User: The target is a methyltransferase from Chloroflexota: MARFTSPPNRDEFNRLVWDIVRQVPPGKVTTYGFIASLIPPPSGVDAGDYRAWGARWVGSAMAACPPDVPWQRVVSSQGMISLRPGSGGRRQRELLEAEGVQFDYRERIDLGRYAWDGAGEDRMKAPPQTEGEKQDG

The starting minibinder is: QELDELEELERKIYNIMDAILDTDADPEEALEFFKEQVKEIAKGSKSKKVVKRVLKIYSKFFGSDNIEEFLKDL

Co-folded model of the target and the binder:
Amino acid sequence: MARFTSPPNRDEFNRLVWDIVRQVPPGKVTTYGFIASLIPPPSGVDAGDYRAWGARWVGSAMAACPPDVPWQRVVSSQGMISLRPGSGGRRQRELLEAEGVQFDYRERIDLGRYAWDGAGEDRMKAPPQTEGEKQDG
Amino acid sequence: QELDELEELERKIYNIMDAILDTDADPEEALEFFKEQVKEIAKGSKSKKVVKRVLKIYSKFFGSDNIEEFLKDL
């Protein structure tokens, strides 16, 4: 049982997850599976095992995330969040609504509109010397 | 402060559960993963009441017997 509860280098995996989530802009969401897809399988984990477990490992990383990580922007692939009385799910909804994310009458988020496409892009791209060229106030 | 701690405990458990729901996990593997993560979250805490309340919400997903057995282990 324990062989699949955490990745071989948990600290490194968690940092990769948190860095990805920090790139998700306000008003967008991502999923546990999509985050996993952006991280190569850790050393010693074959692709099949990673496909089966990666999203769960992302869940563990989010449970342990530092306060600066926008955890509210990570939702299920169904566009749903857990809504429980007195729960973090209600706070998650409140935070997302404040960012402009709308839930439909079934309490789902339209991932076609709100899913982050990962286009904060190449994490190895050139530094932000070009950011001053955006003048959209 | 203690309300903030309880809210964060709930959030952590919901992060775990939402991740499980985002997979095609084998139900037995999902239950074992859930139990291990929740034990880690609940360890050394007086927040077990909140953990037990959240766990009962998942009784239909994991099976009432499995959740009741886990509750005794907490």

All structures and binding effects here come from computation, not measurement.

Binder A19, in helix 1, rests against target Y32. Would A19G be worth keeping?

Model: Yes, predicted binding improves, and this variant becomes the parent sequence. G19 only grazes target Y32, A55, R56 and G59, while binder T23 gains contact with target W53 and A55, and binder F33 with target W57. Removing the methyl probably lets the helix settle closer.

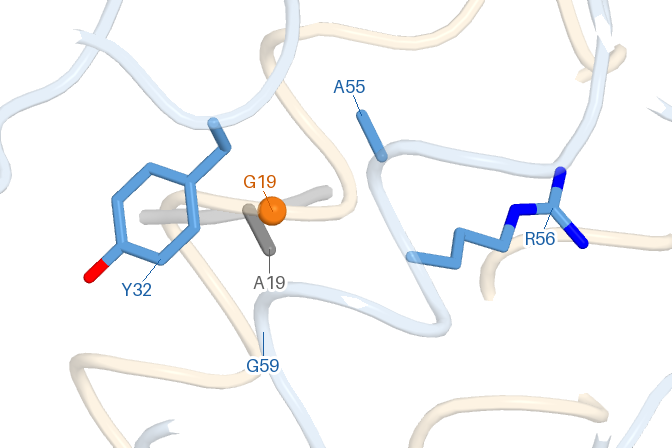
A19G, with the old side chain gray, the new residue orange, and target Y32, A55, R56 and G59 blue. In every panel, a dashed line is a polar contact in that particular model; some don't hold up in repeat predictions, and the text doesn't count them.

User: Binder E7 hydrogen-bonds to target S87, and G19 skims the surface around target A55. Do E7L and G19W together favour binding?

Model: They strongly disfavour it in the prediction, so the parent sequence stays. No reliable bound arrangement emerges. Tryptophan may not fit at position 19, though E7L could also contribute.

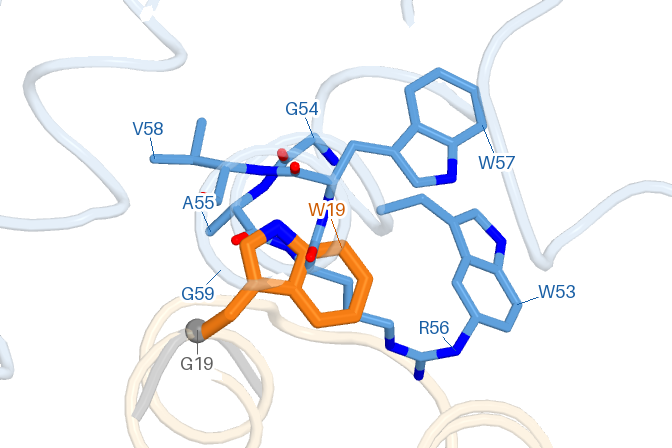
G19W overlaid on the parent's pose, with target W53 through G59.

User: Binder F61, in helix 3, has no stable target contact. Does F61D bring stronger binding?

Model: No, predicted binding about matches the parent sequence, which is retained. Aspartate does not engage the target either.

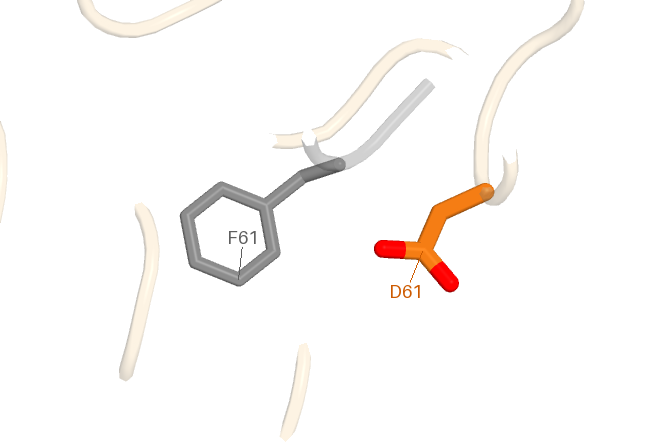
F61D, with the parent overlaid on the new pose and no target residue nearby.

User: Binder N15, in helix 1, hydrogen-bonds to target Y32 and touches M62 and A63. Judge N15A: does binding drop?

Model: No, predicted binding climbs, and N15A is kept. Alanine still meets target M62 and A63. Binder R11 adds a hydrogen bond to the target's A63 backbone, and binder L3 reaches target W71. A small, helix-favouring, nonpolar residue seems to suit this patch enough to outweigh the lost hydrogen bond.

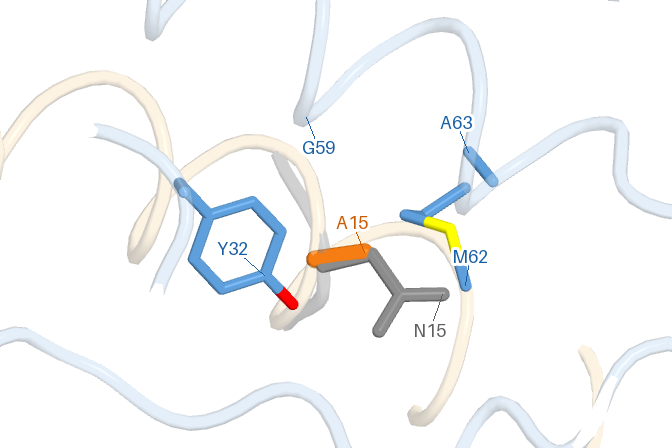
N15A with target Y32, G59, M62 and A63.

User: Binder R11 lies against target W71 and hydrogen-bonds to the backbone of M62 and A63. Would R11S be worth adopting?

Model: No, predicted binding declines sharply, so R11 stays. Serine only brushes target W71 and G88, and binder L3 loses target W71 and R91. Serine is probably too short to reach the backbone carbonyls that arginine serves.

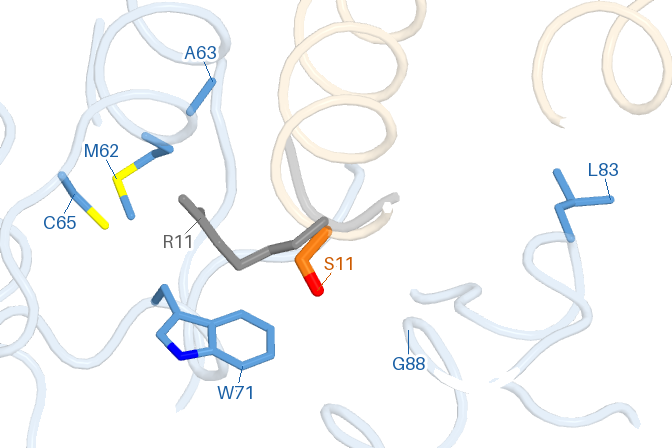
R11S with target M62, A63, W71 and G88.

User: Binder F33, in helix 2, nestles against target T5, R56 and W57. Comment on whether F33Q favours binding.

Model: It heavily disfavours modelled binding and is discarded. Glutamine hydrogen-bonds to target R56 but gives up T5 and W57, and binder D22 loses its bond to the target's G33 backbone. A polar amide apparently cannot replace the ring's broad packing surface.

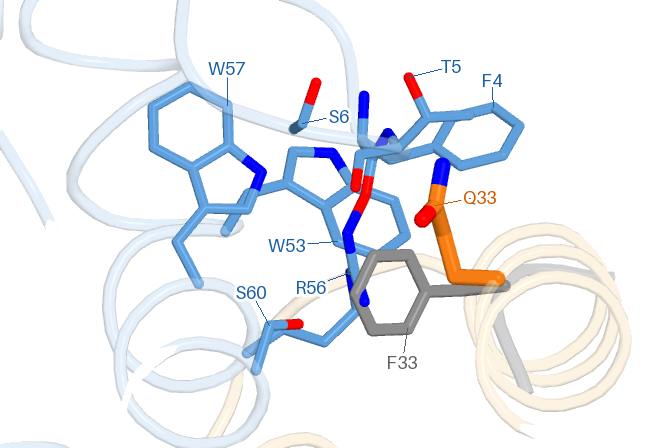
F33Q with target T5, W53, R56 and W57.

User: Binder loop residue T23 touches target W53, A55 and R56, while A42 in binder helix 2 has no lasting contact. Do T23S and A42I strengthen binding?

Model: Yes, stronger binding is predicted, and both carry forward. S23 hydrogen-bonds to target R56, which also gains packing from binder I20 and a salt bridge from binder E29. I42 stays off the interface. Better engagement of that arginine may explain the gain, but neither substitution is tested alone.

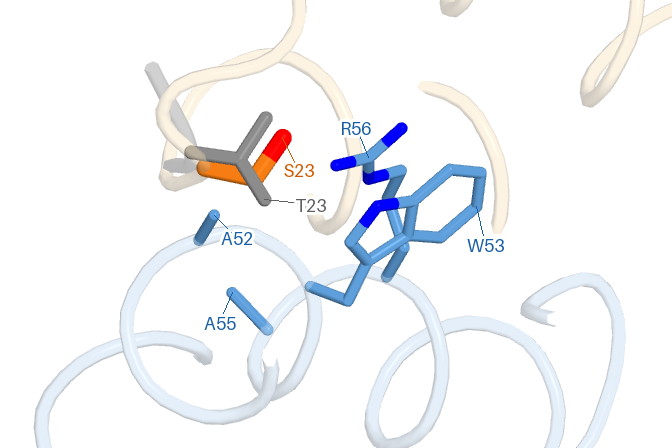
T23S with target A52, W53, A55 and R56.

User: Binder Y58, in helix 3, makes no consistent target contact. Does binding drop with Y58R?

Model: Yes, predicted binding drops, so Y58 remains. Arginine makes no consistent contact either, and binder I16 loses target S60. The contacts explain little; the binder's own packing may suffer.

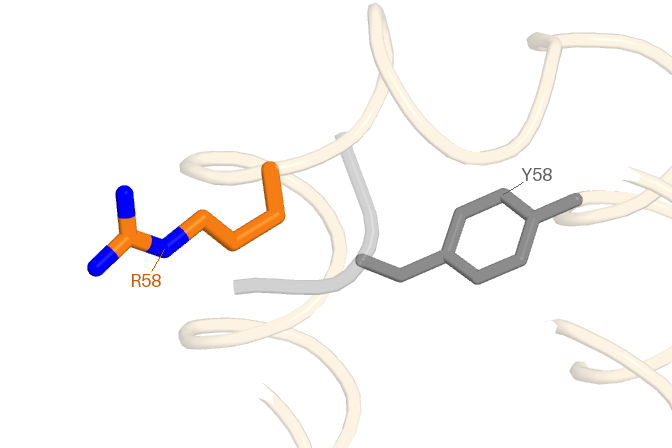
Y58R, with the parent overlaid on the new pose and no target residue nearby.

User: Binder E69, in helix 4, sits away from the target. Would E69K be worth keeping?

Model: Not especially; computed binding barely changes, and the parent sequence stands. The reversed charge is probably too distant to matter.

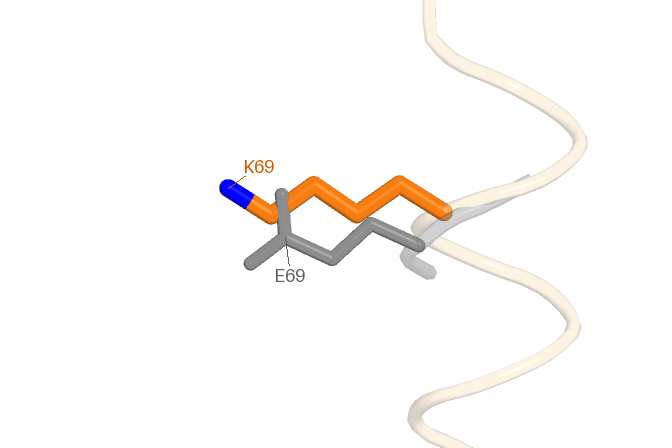
E69K, with no target residue close enough to draw.

User: At the binder's tip, Q1 has no settled contact and E2 grazes target R91; binder L21, in helix 1, grazes target Q78. Do Q1G, E2P and L21E favour or disfavour binding?

Model: They favour predicted binding, and all three enter the parent sequence. The G1 backbone hydrogen-bonds to target R91, which P2 brushes and binder E7 now leans on. E21 sits more fully against target Q78, plausibly a better partner for a polar side chain, although binder D24 loses target A52. The credit cannot be divided among the substitutions.

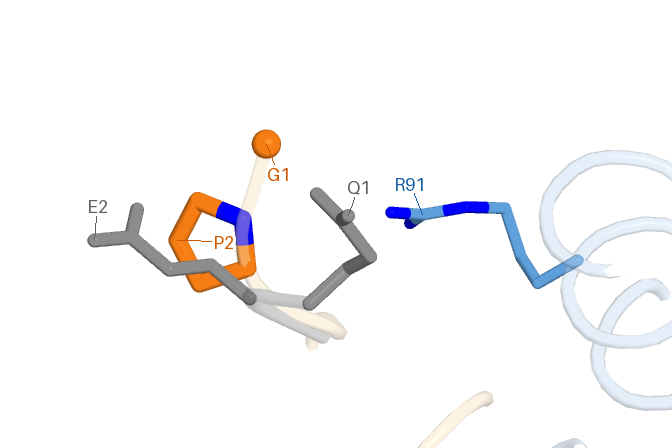
Q1G and E2P with target R91, the parent overlaid on the new pose.

User: Binder I57, in helix 3, lightly touches target P85. Does I57T give stronger binding?

Model: No, modelled binding weakens, so I57 stays. Threonine meets target R84, but binder E7, E10 and A15 lose packing against target R91, G88 and Y32, respectively. A smaller, more polar residue here may disturb how helix 1 sits.

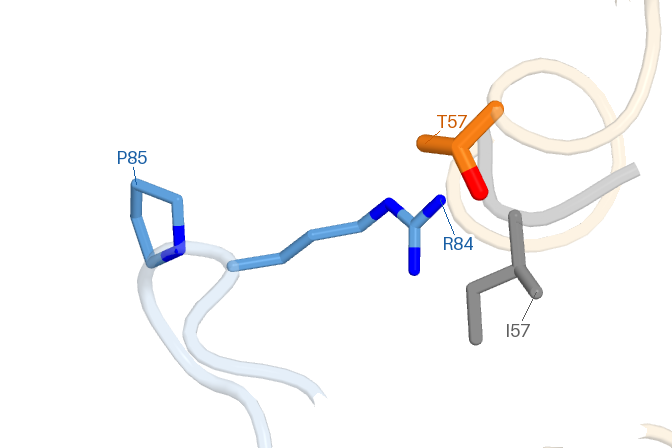
I57T with target R84 and P85.

User: Binder D18 forms a salt bridge with target R84 and touches Y32 and S76. Binder G19 skims target Y32, A55, R56 and G59, and binder E21 meets target Q78. Judge D18R, G19M and E21L together: does binding drop?

Model: Yes, predicted binding drops steeply, and none is kept. The variant finds no dependable pose. Arginine may be repelled by target R84, and methionine may crowd the surface, but no single cause is isolated.

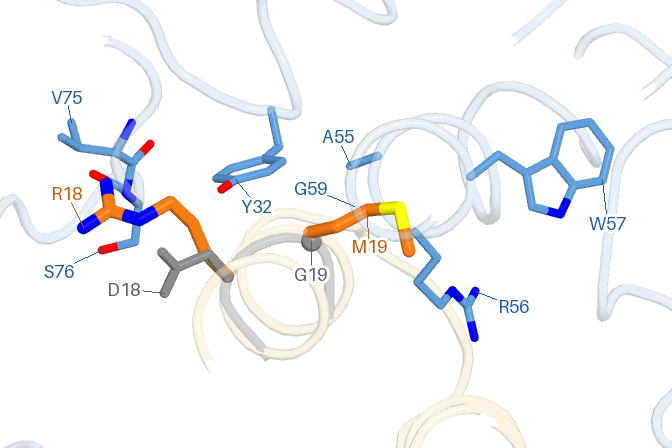
D18R and G19M overlaid on the parent's pose, with target Y32, A55, R56, G59 and S76.

User: Binder D73, in helix 4, is clear of the interface. Is D73S worth adopting?

Model: Not especially; expected binding hardly moves, and D73 is retained. Serine is likewise out of the target's reach.

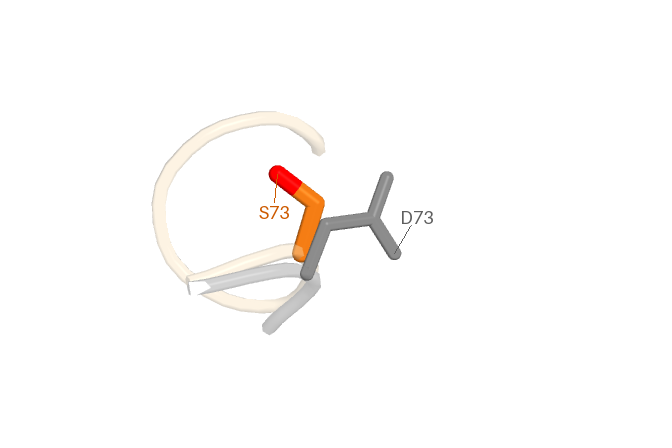
D73S, with no target residue in range.

User: Binder Y14, in helix 1, lies against target R84 and P85 and hydrogen-bonds to the P85 backbone. Does Y14N favour binding?

Model: It disfavours predicted binding, so Y14 stays. Asparagine hydrogen-bonds to target S82 instead, and binder F61 reaches target R84, while binder E7 loses packing with target S87. The new contacts seem a poor exchange for the ring's coverage of this loop.

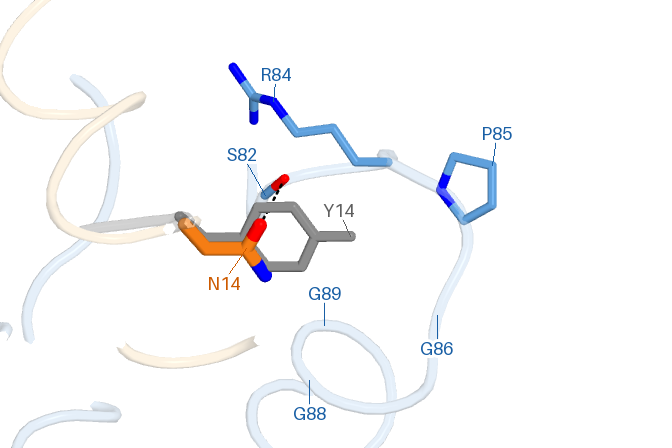
Y14N with target S82, R84 and P85.

User: In binder helix 2, E29 pairs with target R56 and E36 grazes target A2 and T5. In helix 3, K56 rests on target P85. Do E29D, E36I and K56E strengthen binding?

Model: No, computed binding roughly matches the parent sequence, which stays. D29 trades the salt bridge for contact with target W53, I36 packs against target T5, and E56 scarcely reaches target P85. Gains and losses may cancel.

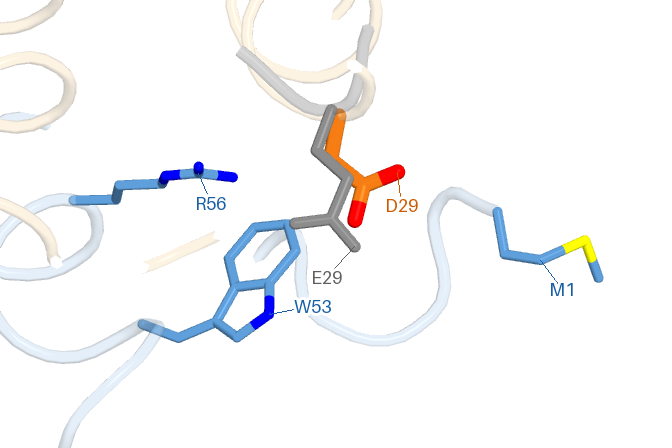
E29D with target M1, W53 and R56.

User: Binder L3, near the N-terminus, touches target W71 and R91. Binder Q37, in helix 2, hydrogen-bonds to target S60 and the T5 backbone. Does binding drop with L3R and Q37L?

Model: Yes, it is predicted to drop greatly, and both are discarded. R3 holds no contact, L37 only brushes its former partners, and binder G1 and E7 lose interactions with target R91. Repulsion between the arginines and leucine's lack of hydrogen-bonding groups are both plausible causes.

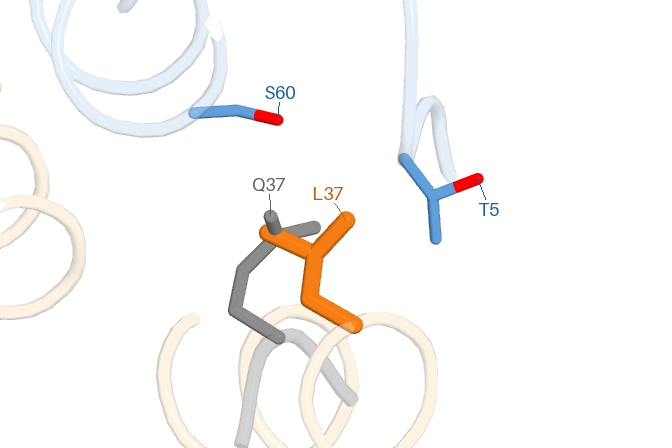
Q37L with target T5 and S60.

User: Which design is best overall, and what does this target want?

Model: The best carries Q1G, E2P, N15A, A19G, L21E, T23S and A42I, and is predicted to bind far better than the start, with a confidently modelled interface: GPLDELEELERKIYAIMDGIEDSDADPEEALEFFKEQVKEIIKGSKSKKVVKRVLKIYSKFFGSDNIEEFLKDL

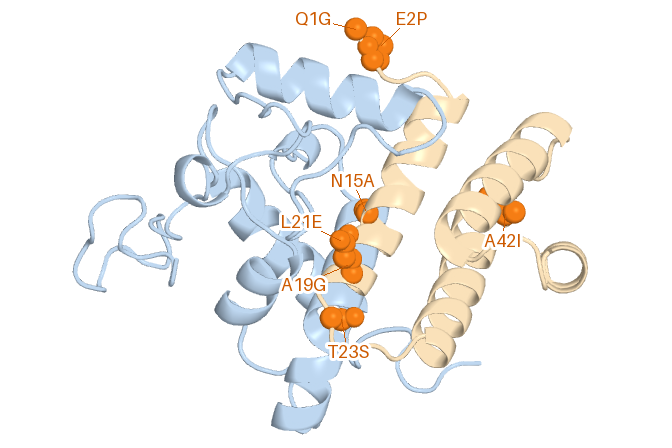
The final complex, with the target pale blue, the binder pale orange and the changed side chains as orange spheres.

The predictions favour a binder whose helix 1 lies close to the target, with alanine at 15 and glycine at 19. They favour a long hydrogen-bond donor, R11, for the target's M62 and A63 backbone, and aromatic rings at 14 and 33, against target R84 and P85 and target T5, W53 and R56, respectively.

Acidic binder residues E7, D18 and E29 pair with target R91, R84 and R56, though the last pairing appears dispensable. Binder E10, D22, S23 and Q37 supply hydrogen bonds and L3 adds nonpolar packing, but none of these roles is tested alone.

The predictions argue against short polar residues at binder positions 11 and 14 and against making 33, 57 or 58 more polar. Less certainly, since these substitutions come in combinations, they discourage bulk at 19, positive charge at 3 or 18, and a nonpolar residue at 37.